Designing a nanobody against a DUF5655 domain-containing protein

How can a few antibody loops grip a surface where greasy side chains lie among charged ones? On this DUF5655 domain-containing protein from unclassified Candidatus Bathyarchaeota, the site spans helix and strand, mixing leucine, valine and phenylalanine with glutamate, arginine and serine. A binder must cover the nonpolar parts without stranding polar groups away from water.

Target sequence: MRERLESLLERYSDIIASVEEFSLVERPGVAVLRLKLNLRDASTLYIREIWVRGRLEAYSYYRIVEGEVSEGWNNARHHPDIRTFPHHKHVGGRVEPLETPSLEAFLEAVRRALEDQAGEVRDRS

Starting nanobody sequence: QVQLVESGGSLVQPGGSLRLSCAASGRTFLIKTMGWFRQAPGKEREFVAAIEWTGGTTNYADSAKGRFTLSRDNTKNTVYLQMNSLKPDDTAVYYCAAKNALRKHTGKYDADYWGQGTQVTVSS

This is the structural model for those sequences.
């Protein structure tokens, strides 16, 4: 698990400034990951995963911009009418379907969001 | 996957000053803590100073407090150790060291990356 995480974070090293917090607790058949990343735009990623017998049982991936939730992905069973239940994302106070729930897809979505922000700022300056 | 290169070691007179630098390269986002240790001939390696990469909190050994200042350049992944009021007892090889944020550390001297060392000699 740790080697795969290191390789994944390296692929996104262009947006990651530092790893602020990391916890990996491993027991037979269970792994619990908690990760807090500082991004180069000063936003923060909160990453939590629970693995049971090699399968991702629960996850929570949140990006916080200036103290506010910008986007959050999780599989908490609170939204039974979403097409991708239990998988969903929170964007702008709305709950939307989430087709590809993975940490890699989340990091890719964040990278794209940061690229769009950089283009927007440059255009307005 | 993180490389550390020290520079700035020299011969100085007692009471003099010296500035060491350590440049990090490679997977530098993995750095949690970066700092300095030293080892004099026939002695065990000892902690000198360290800085937390997030937040910038610094910690100093008692022997360094008030005389040594650790700082960092965020744009170059570099830390500097400013050493003032140098004494013959400060003569040692100074090693840059760093901790990987994704690894567990249980010991005071538990660092993941080490430089080659730079010699500091304080003598008349």
């Amino acid at each position: 698990m740790r080697e795969r995480l290191e390789s994944l974070l390296e692929r996104y090293s262009d947006i990651i400034a530092s790893v602020e917090e990391f916890s990996l607790v491993e027991r037979p058949g269970v792994a619990v990951l908690r990760l807090k990343l500082n991004l180069r735009d000063a936003s923060t990623l909160y990453i939590r995963e629970i693995w049971v017998r090699g399968r991702l049982e629960a996850y929570s991936y949140y990006r916080i911009v200036e103290g506010e939730v910008s986007e959050g992905w999780n599989n908490a069973r609170h939204h039974p009418d979403i097409r991708t239940f239990p998988h969903h994302k929170h964007v702008g106070g709305r709950v939307e379907p989430l087709e590809t729930p993975s940490l890699e897809a989340f990091l890719e979505a964040v990278r794209r969001a940061l690229e769009d922000q950089a283009g927007e700022v440059r255009d307005r300056s | 996957q993180v490389q550390l290169v020290e520079s700035g070691g020299s011969l100085v007179q007692p009471g003099g000053s010296l500035r060491l630098s350590c440049a990090a390269s490679g997977r530098t986002f993995l750095i949690k803590t970066m700092g300095w240790f030293r080892q004099a001939p026939g002695k065990e390696r000892e902690f000198v100073a360290a800085i937390e990469w997030t937040g910038g909190t610094t910690n100093y050994a008692d022997s360094a407090k008030g005389r040594f200042t650790l700082s960092r350049d965020n744009t170059k992944n570099t830390v500097y150790l400013q050493m003032n009021s140098l004494k013959p007892d400060d003569t040692a090889v100074y090693y840059c060291a760093a901790k990987n944020a994704l690894r567990k550390h249980t010991g005071k001297y538990d660092a993941d990356y080490w430089g080659q060392g730079t010699q500091v000699t304080v003598s008349s």

All structures and outcomes here are computed, with binding judged from models of the complex rather than measured. Residues are numbered sequentially along each chain, not by an antibody scheme. Every swap is in the nanobody, and each design is compared with the running best, initially the starting sequence.

What happens with isoleucine in place of Leu102 and lysine in place of Arg103? In the CDR3 loop, Leu102 rests against target Glu6, Val19 and Phe22, and hydrogen-bonds to target Arg2 through backbone. Arg103 only grazes target Arg2 and Glu6.

Result: Computed binding goes down, so the starting design stays. Lys103 is just as peripheral, while Ile102 keeps the hydrogen bond but loses target Val19. Isoleucine branches nearer the backbone and may fit less well, though either swap could be responsible.

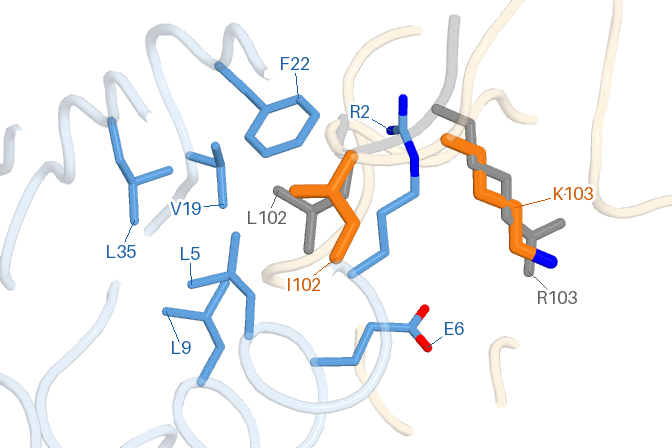
Isoleucine in place of Leu102 and lysine in place of Arg103 near target Arg2, Glu6, Val19 and Phe22, with old side chains gray, new ones orange and target residues blue. In every panel, a dashed line is a polar contact in that particular model; the text follows the consensus of the predictions, so the two can differ.

How does a design fare with tyrosine in place of Phe29, asparagine in place of Thr54 and serine in place of Asn100? Phe29, in CDR1, lies against target Leu9, Glu10, Ser13 and Ile16. Thr54, in CDR2, touches target Glu20, and Asn100 brushes target Glu6.

Result: The trio is predicted to be helpful and becomes the running best. Tyr29 keeps target Leu9 and Ser13, hydrogen-bonds to the backbone of Glu10 and pairs backbone to backbone with Val19. Asn54 hydrogen-bonds to target Ser18 and Asn38, Ser100 has no lasting contact, and Leu102 loses target Val19. The new hydrogen bonds plausibly explain the gain, but no swap can take sole credit.

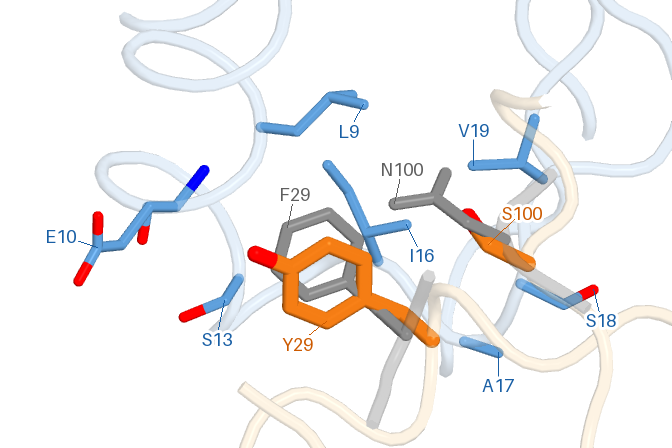
Tyrosine in place of Phe29 and serine in place of Asn100, with target Leu9, Glu10, Ser13 and Val19.

What about lysine in place of Arg27 and aspartate in place of Leu102? Arg27, in CDR1, forms a salt bridge with target Glu10. Leu102 now sits against target Glu6, Leu9 and Phe22.

Result: Computed binding falls sharply, and the design is dropped. The model cannot place it reliably, so its contacts are unknown. Lysine preserves the charge at 27, which makes aspartate the likelier culprit: it would bring negative charge beside a glutamate and nonpolar side chains.

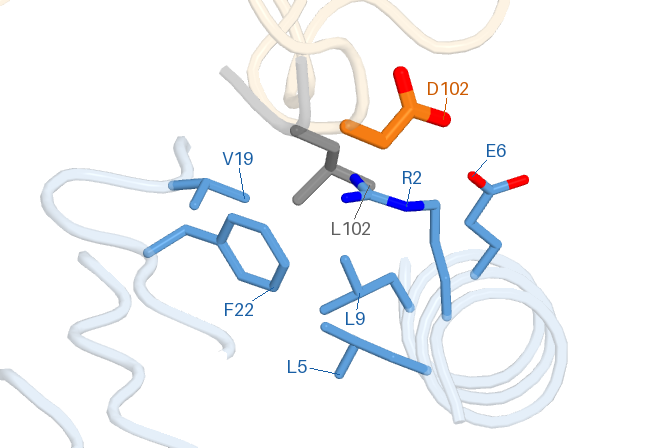
Aspartate in place of Leu102, laid onto the earlier design's pose near target Glu6, Leu9 and Phe22.

What follows from arginine in place of Trp53 and phenylalanine in place of Asn54? Trp53 has no steady hold on the target, while Asn54 hydrogen-bonds to target Ser18 and Asn38.

Result: Computed binding goes up, and both swaps carry forward. Arg53 reaches target Ser18, and Phe54 lies across target Ser18, Val19 and Glu20. Covering this strand with a broad ring may be worth more than the lost hydrogen bonds, although arginine could contribute too.

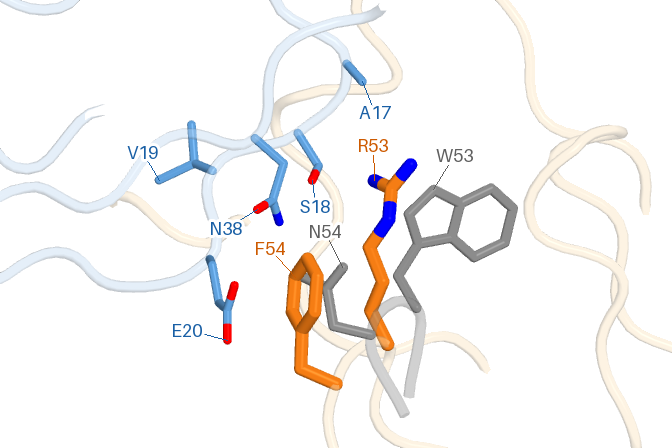
Phenylalanine in place of Asn54 and arginine in place of Trp53, beside target Ser18, Val19 and Glu20.

What do methionine in place of Tyr29 and serine in place of Phe54 do? Tyr29 currently touches target Leu9, Ser13 and Ile16 and pairs with the Val19 backbone. Phe54 covers target Ser18 through Glu20.

Result: The pair is predicted to be harmful, and both rings stay. Met29 retains the backbone pairing and target Ser13 but loses Leu9 and Ile16, while Ser54 only hydrogen-bonds to target Glu20. Elsewhere, Arg27 gains a salt bridge with target Glu6 and Leu102 regains target Val19, apparently too little to offset the lost coverage.

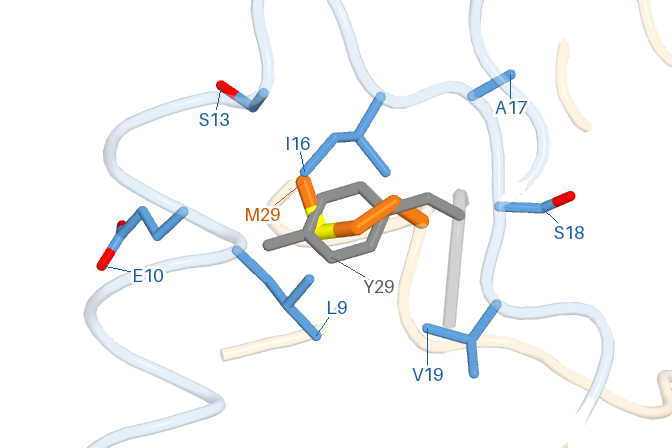
Methionine in place of Tyr29, near target Leu9, Ser13, Ile16 and Val19.

How about tyrosine in place of Arg27, tyrosine in place of Phe54 and asparagine in place of Lys104? In this model Arg27 just skims target Glu10, Phe54 spans target Ser18 through Glu20, and Lys104 has no regular partner.

Result: Computed binding goes down, leaving the running best unchanged. Tyr27 hydrogen-bonds to target Glu10 and Tyr54 to target Ser18 and Asn38, while Asn104 stays free. However, position 54 loses target Val19 and Leu102 loses target Glu6. The added hydrogen bonds may not repay that lost packing.

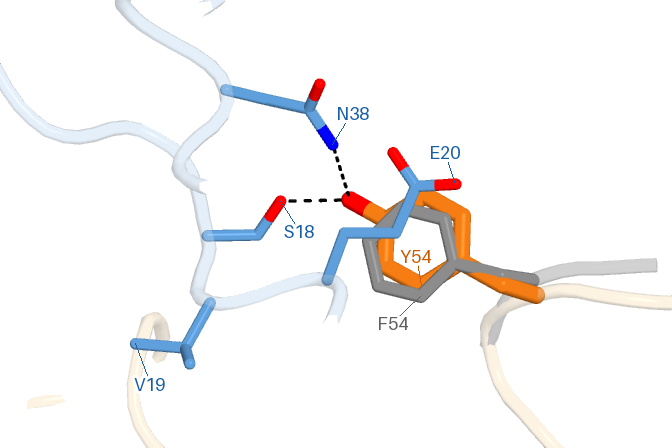
Tyrosine in place of Phe54, with target Ser18, Val19, Glu20 and Asn38.

What comes of aspartate in place of Lys104 and methionine in place of Ala111? Neither original CDR3 residue touches the target consistently.

Result: These swaps are predicted to be helpful and join the running best. The new residues make no steady contact either, so the contacts do not explain the gain.

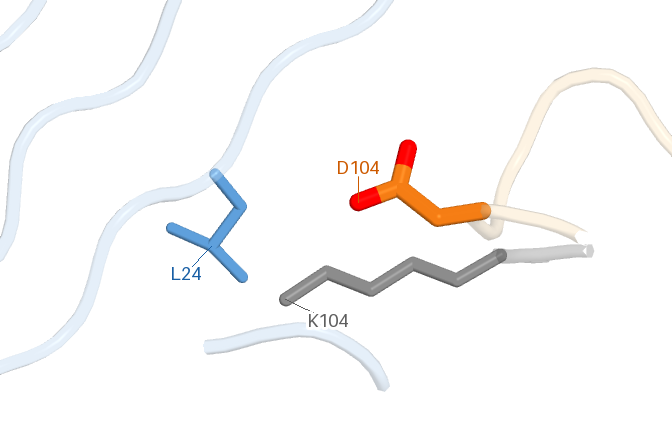
Aspartate in place of Lys104, with target Leu24.

What happens with tryptophan in place of Arg53, threonine in place of Phe54 and serine in place of Gly107? Arg53 touches target Ser18, Phe54 touches target Val19 and Glu20, and Gly107 has no steady partner.

Result: Computed binding declines, and none is kept. Trp53 loses target Ser18, Thr54 holds only target Glu20, and Ser107 adds no contact. Restoring the starting CDR2 residues uncovers part of the strand, which probably accounts for the decline.

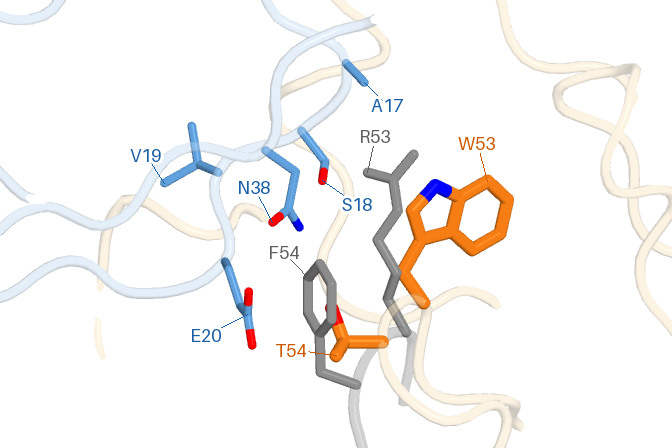
Threonine in place of Phe54 and tryptophan in place of Arg53, near target Ser18, Val19 and Glu20.

How does the nanobody respond to leucine in place of Tyr29 and glutamine in place of Phe54? Tyr29 here meets target Leu9, Ser13, Ile16, Ser18 and the Val19 backbone. Phe54 meets target Val19 and Glu20.

Result: The prediction is a large loss of binding, with no trustworthy placement, so the design is set aside. Both rings are again removed together, suggesting that their broad faces matter without showing which matters more.

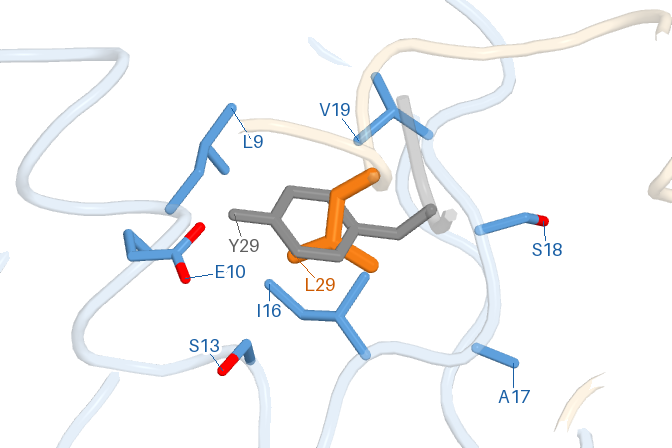
Leucine in place of Tyr29, with target Leu9, Ser13, Ile16 and Ser18.

What about tyrosine in place of Arg53, serine in place of Phe54 and aspartate in place of Leu102? The CDR2 pair covers target Ser18 through Glu20, and Leu102 contacts target Arg2, Glu6, Leu9 and Phe22.

Result: This combination is predicted to be very harmful and is discarded. Its position on the target is uncertain. Ser54 and Asp102 each appeared in an earlier losing design, and together they probably weaken nonpolar contact at separate parts of the site.

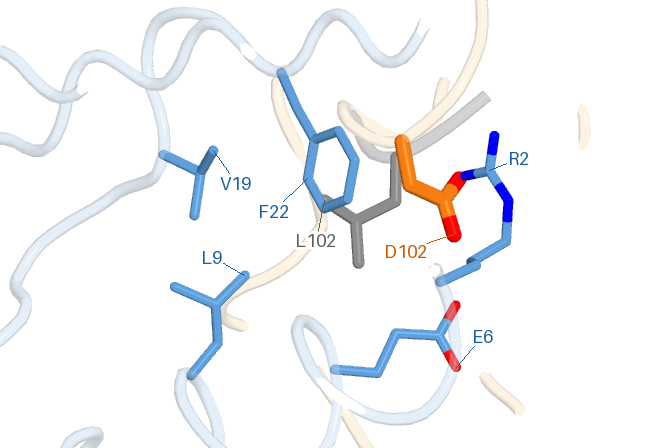
Aspartate in place of Leu102, near target Arg2, Glu6, Leu9 and Phe22.

What do tyrosine in place of Leu102 and tyrosine in place of Arg103 bring? Leu102 nestles against target Glu6, Leu9 and Phe22 with its hydrogen bond to Arg2, while Arg103 only brushes target Arg2 and Phe22.

Result: Computed binding drops steeply, and the running best stands. Tyr102 touches target Arg2 and Phe22 but loses Glu6, Leu9 and the hydrogen bond. Tyr103 gains a backbone pairing with target Phe22. The ring may be too bulky for leucine's spot, shifting the loop.

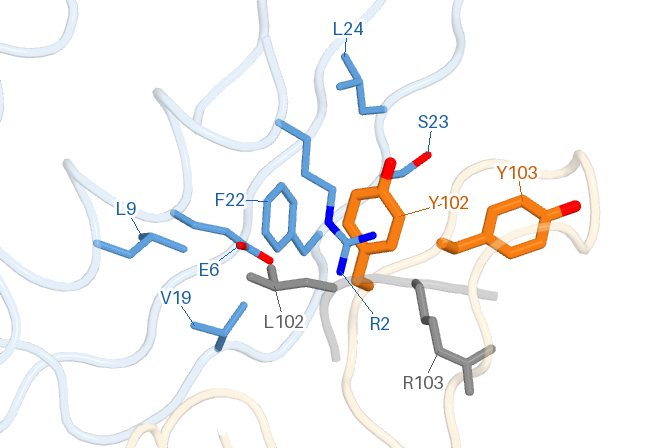
Tyrosines in place of Leu102 and Arg103, with target Arg2, Glu6, Leu9 and Phe22.

What follows from arginine in place of Lys99, asparagine in place of Ser100 and glycine in place of Tyr109? None of these CDR3 positions has a steady target contact.

Result: Up goes computed binding, making this the running best. The new residues also lack steady contacts, but Arg27 now rests against target Glu10. An indirect effect on loop shape is possible, though the contacts cannot establish it.

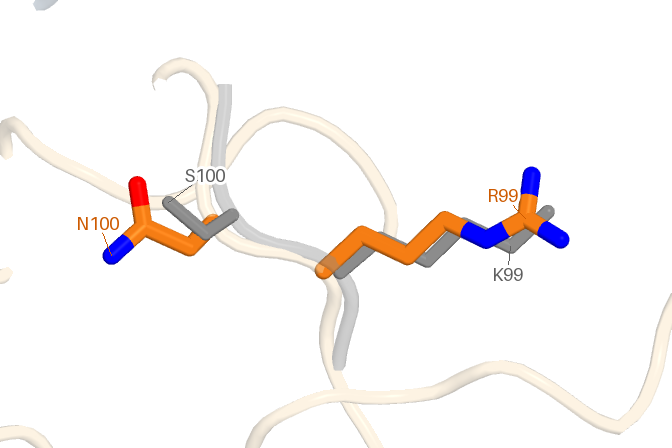
Arginine in place of Lys99 and asparagine in place of Ser100, with no target residue close enough to draw.

How does a design fare with tyrosine in place of Leu102 and aspartate in place of Arg103? Leu102 still contacts target Arg2, Glu6, Leu9 and Phe22, and Arg103 grazes target Arg2.

Result: The swaps are predicted to be severely harmful and are not kept. No dependable arrangement emerges. Tyr102 has now accompanied large losses with different neighbors, which points to poor fit there, though losing Arg103 may also matter.

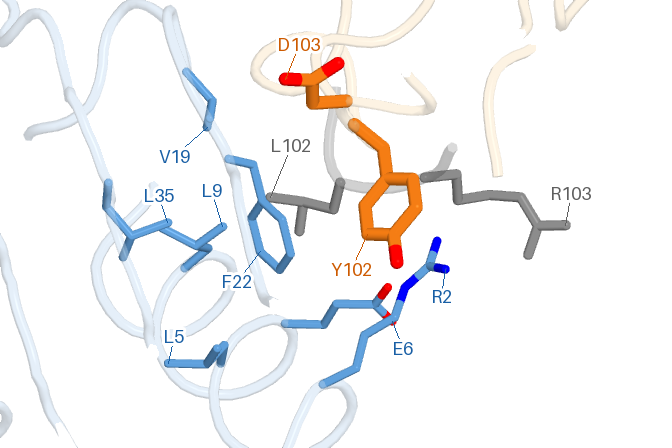
Tyrosine in place of Leu102 and aspartate in place of Arg103, near target Arg2, Glu6, Leu9 and Phe22.

What happens with histidine in place of Arg27 and leucine in place of Ala101? Arg27 makes its salt bridge with target Glu10, and the small Ala101 sits against target Val19.

Result: Computed binding goes far down, so the design is dropped, and its placement is unresolved. Histidine is shorter and mostly neutral, a poor substitute in a salt bridge, while leucine may crowd the strand. Either could be the cause.

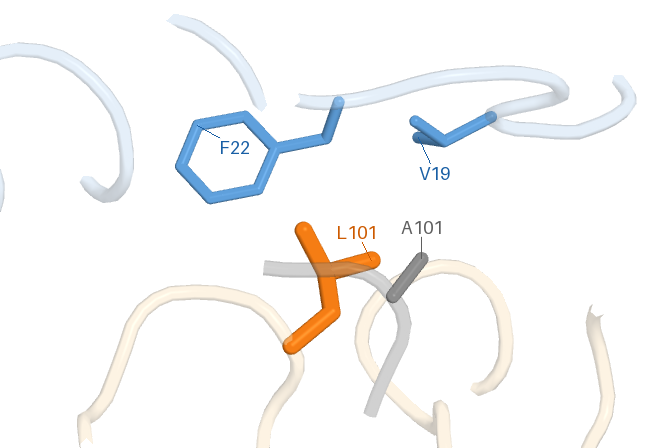
Leucine in place of Ala101, beside target Val19 and Phe22.

What comes of aspartate in place of Arg27, leucine in place of Phe54 and leucine in place of Ala101? The existing residues touch, respectively, target Glu10, target Ser18 through Glu20, and target Val19.

Result: Predicted binding is much weaker, with no reliable model of the complex, and the running best stays. Aspartate could repel target Glu10, Leu54 lacks the flat ring, and Leu101 may again be too large. Their effects cannot be separated.

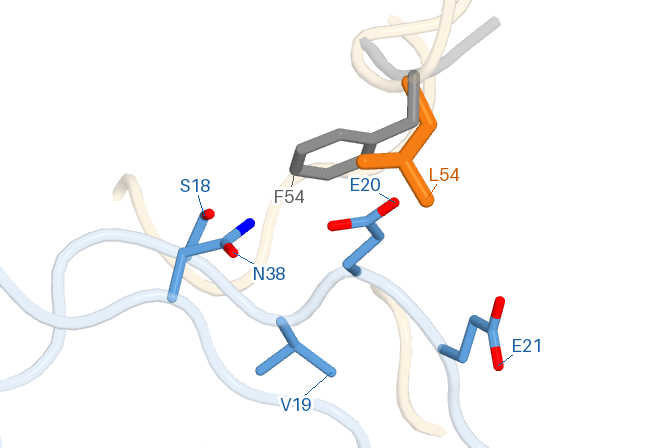
Leucine in place of Phe54, laid onto the earlier design's pose near target Ser18, Val19 and Glu20.

The best design overall carries Tyr29, Arg53, Phe54, Arg99, Asp104, Gly109 and Met111, with position 100 back to asparagine. Its computed binding is far better than the start's, and its interface is modelled with confidence.

Final nanobody sequence: QVQLVESGGSLVQPGGSLRLSCAASGRTYLIKTMGWFRQAPGKEREFVAAIERFGGTTNYADSAKGRFTLSRDNTKNTVYLQMNSLKPDDTAVYYCAARNALRDHTGKGDMDYWGQGTQVTVSS

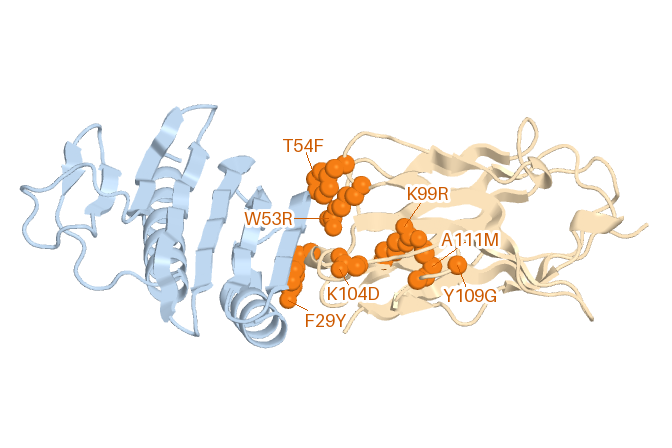
The whole final complex, with the target pale blue, the binder pale orange and side chains that differ from the start as orange spheres.

What does this target want? The predictions favor tyrosine at binder position 29, lying against target Leu9, Ser13 and Ile16 and hydrogen-bonding to the backbones of Glu10 and Val19. They favor phenylalanine at 54 over target Ser18 through Glu20, with Arg53 alongside. Leucine suits 102, against target Glu6, Leu9 and Phe22, with a backbone hydrogen bond to Arg2. Arg27 supplies positive charge for target Glu10, and a small Ala101 fits against target Val19.

Every design combines swaps, so single-position preferences remain inferences. Still, the predictions argue against charge or a ring at 102, bulk at 101, replacing Arg27, removing the rings at 29 and 54, and trading close packing for extra hydrogen bonds.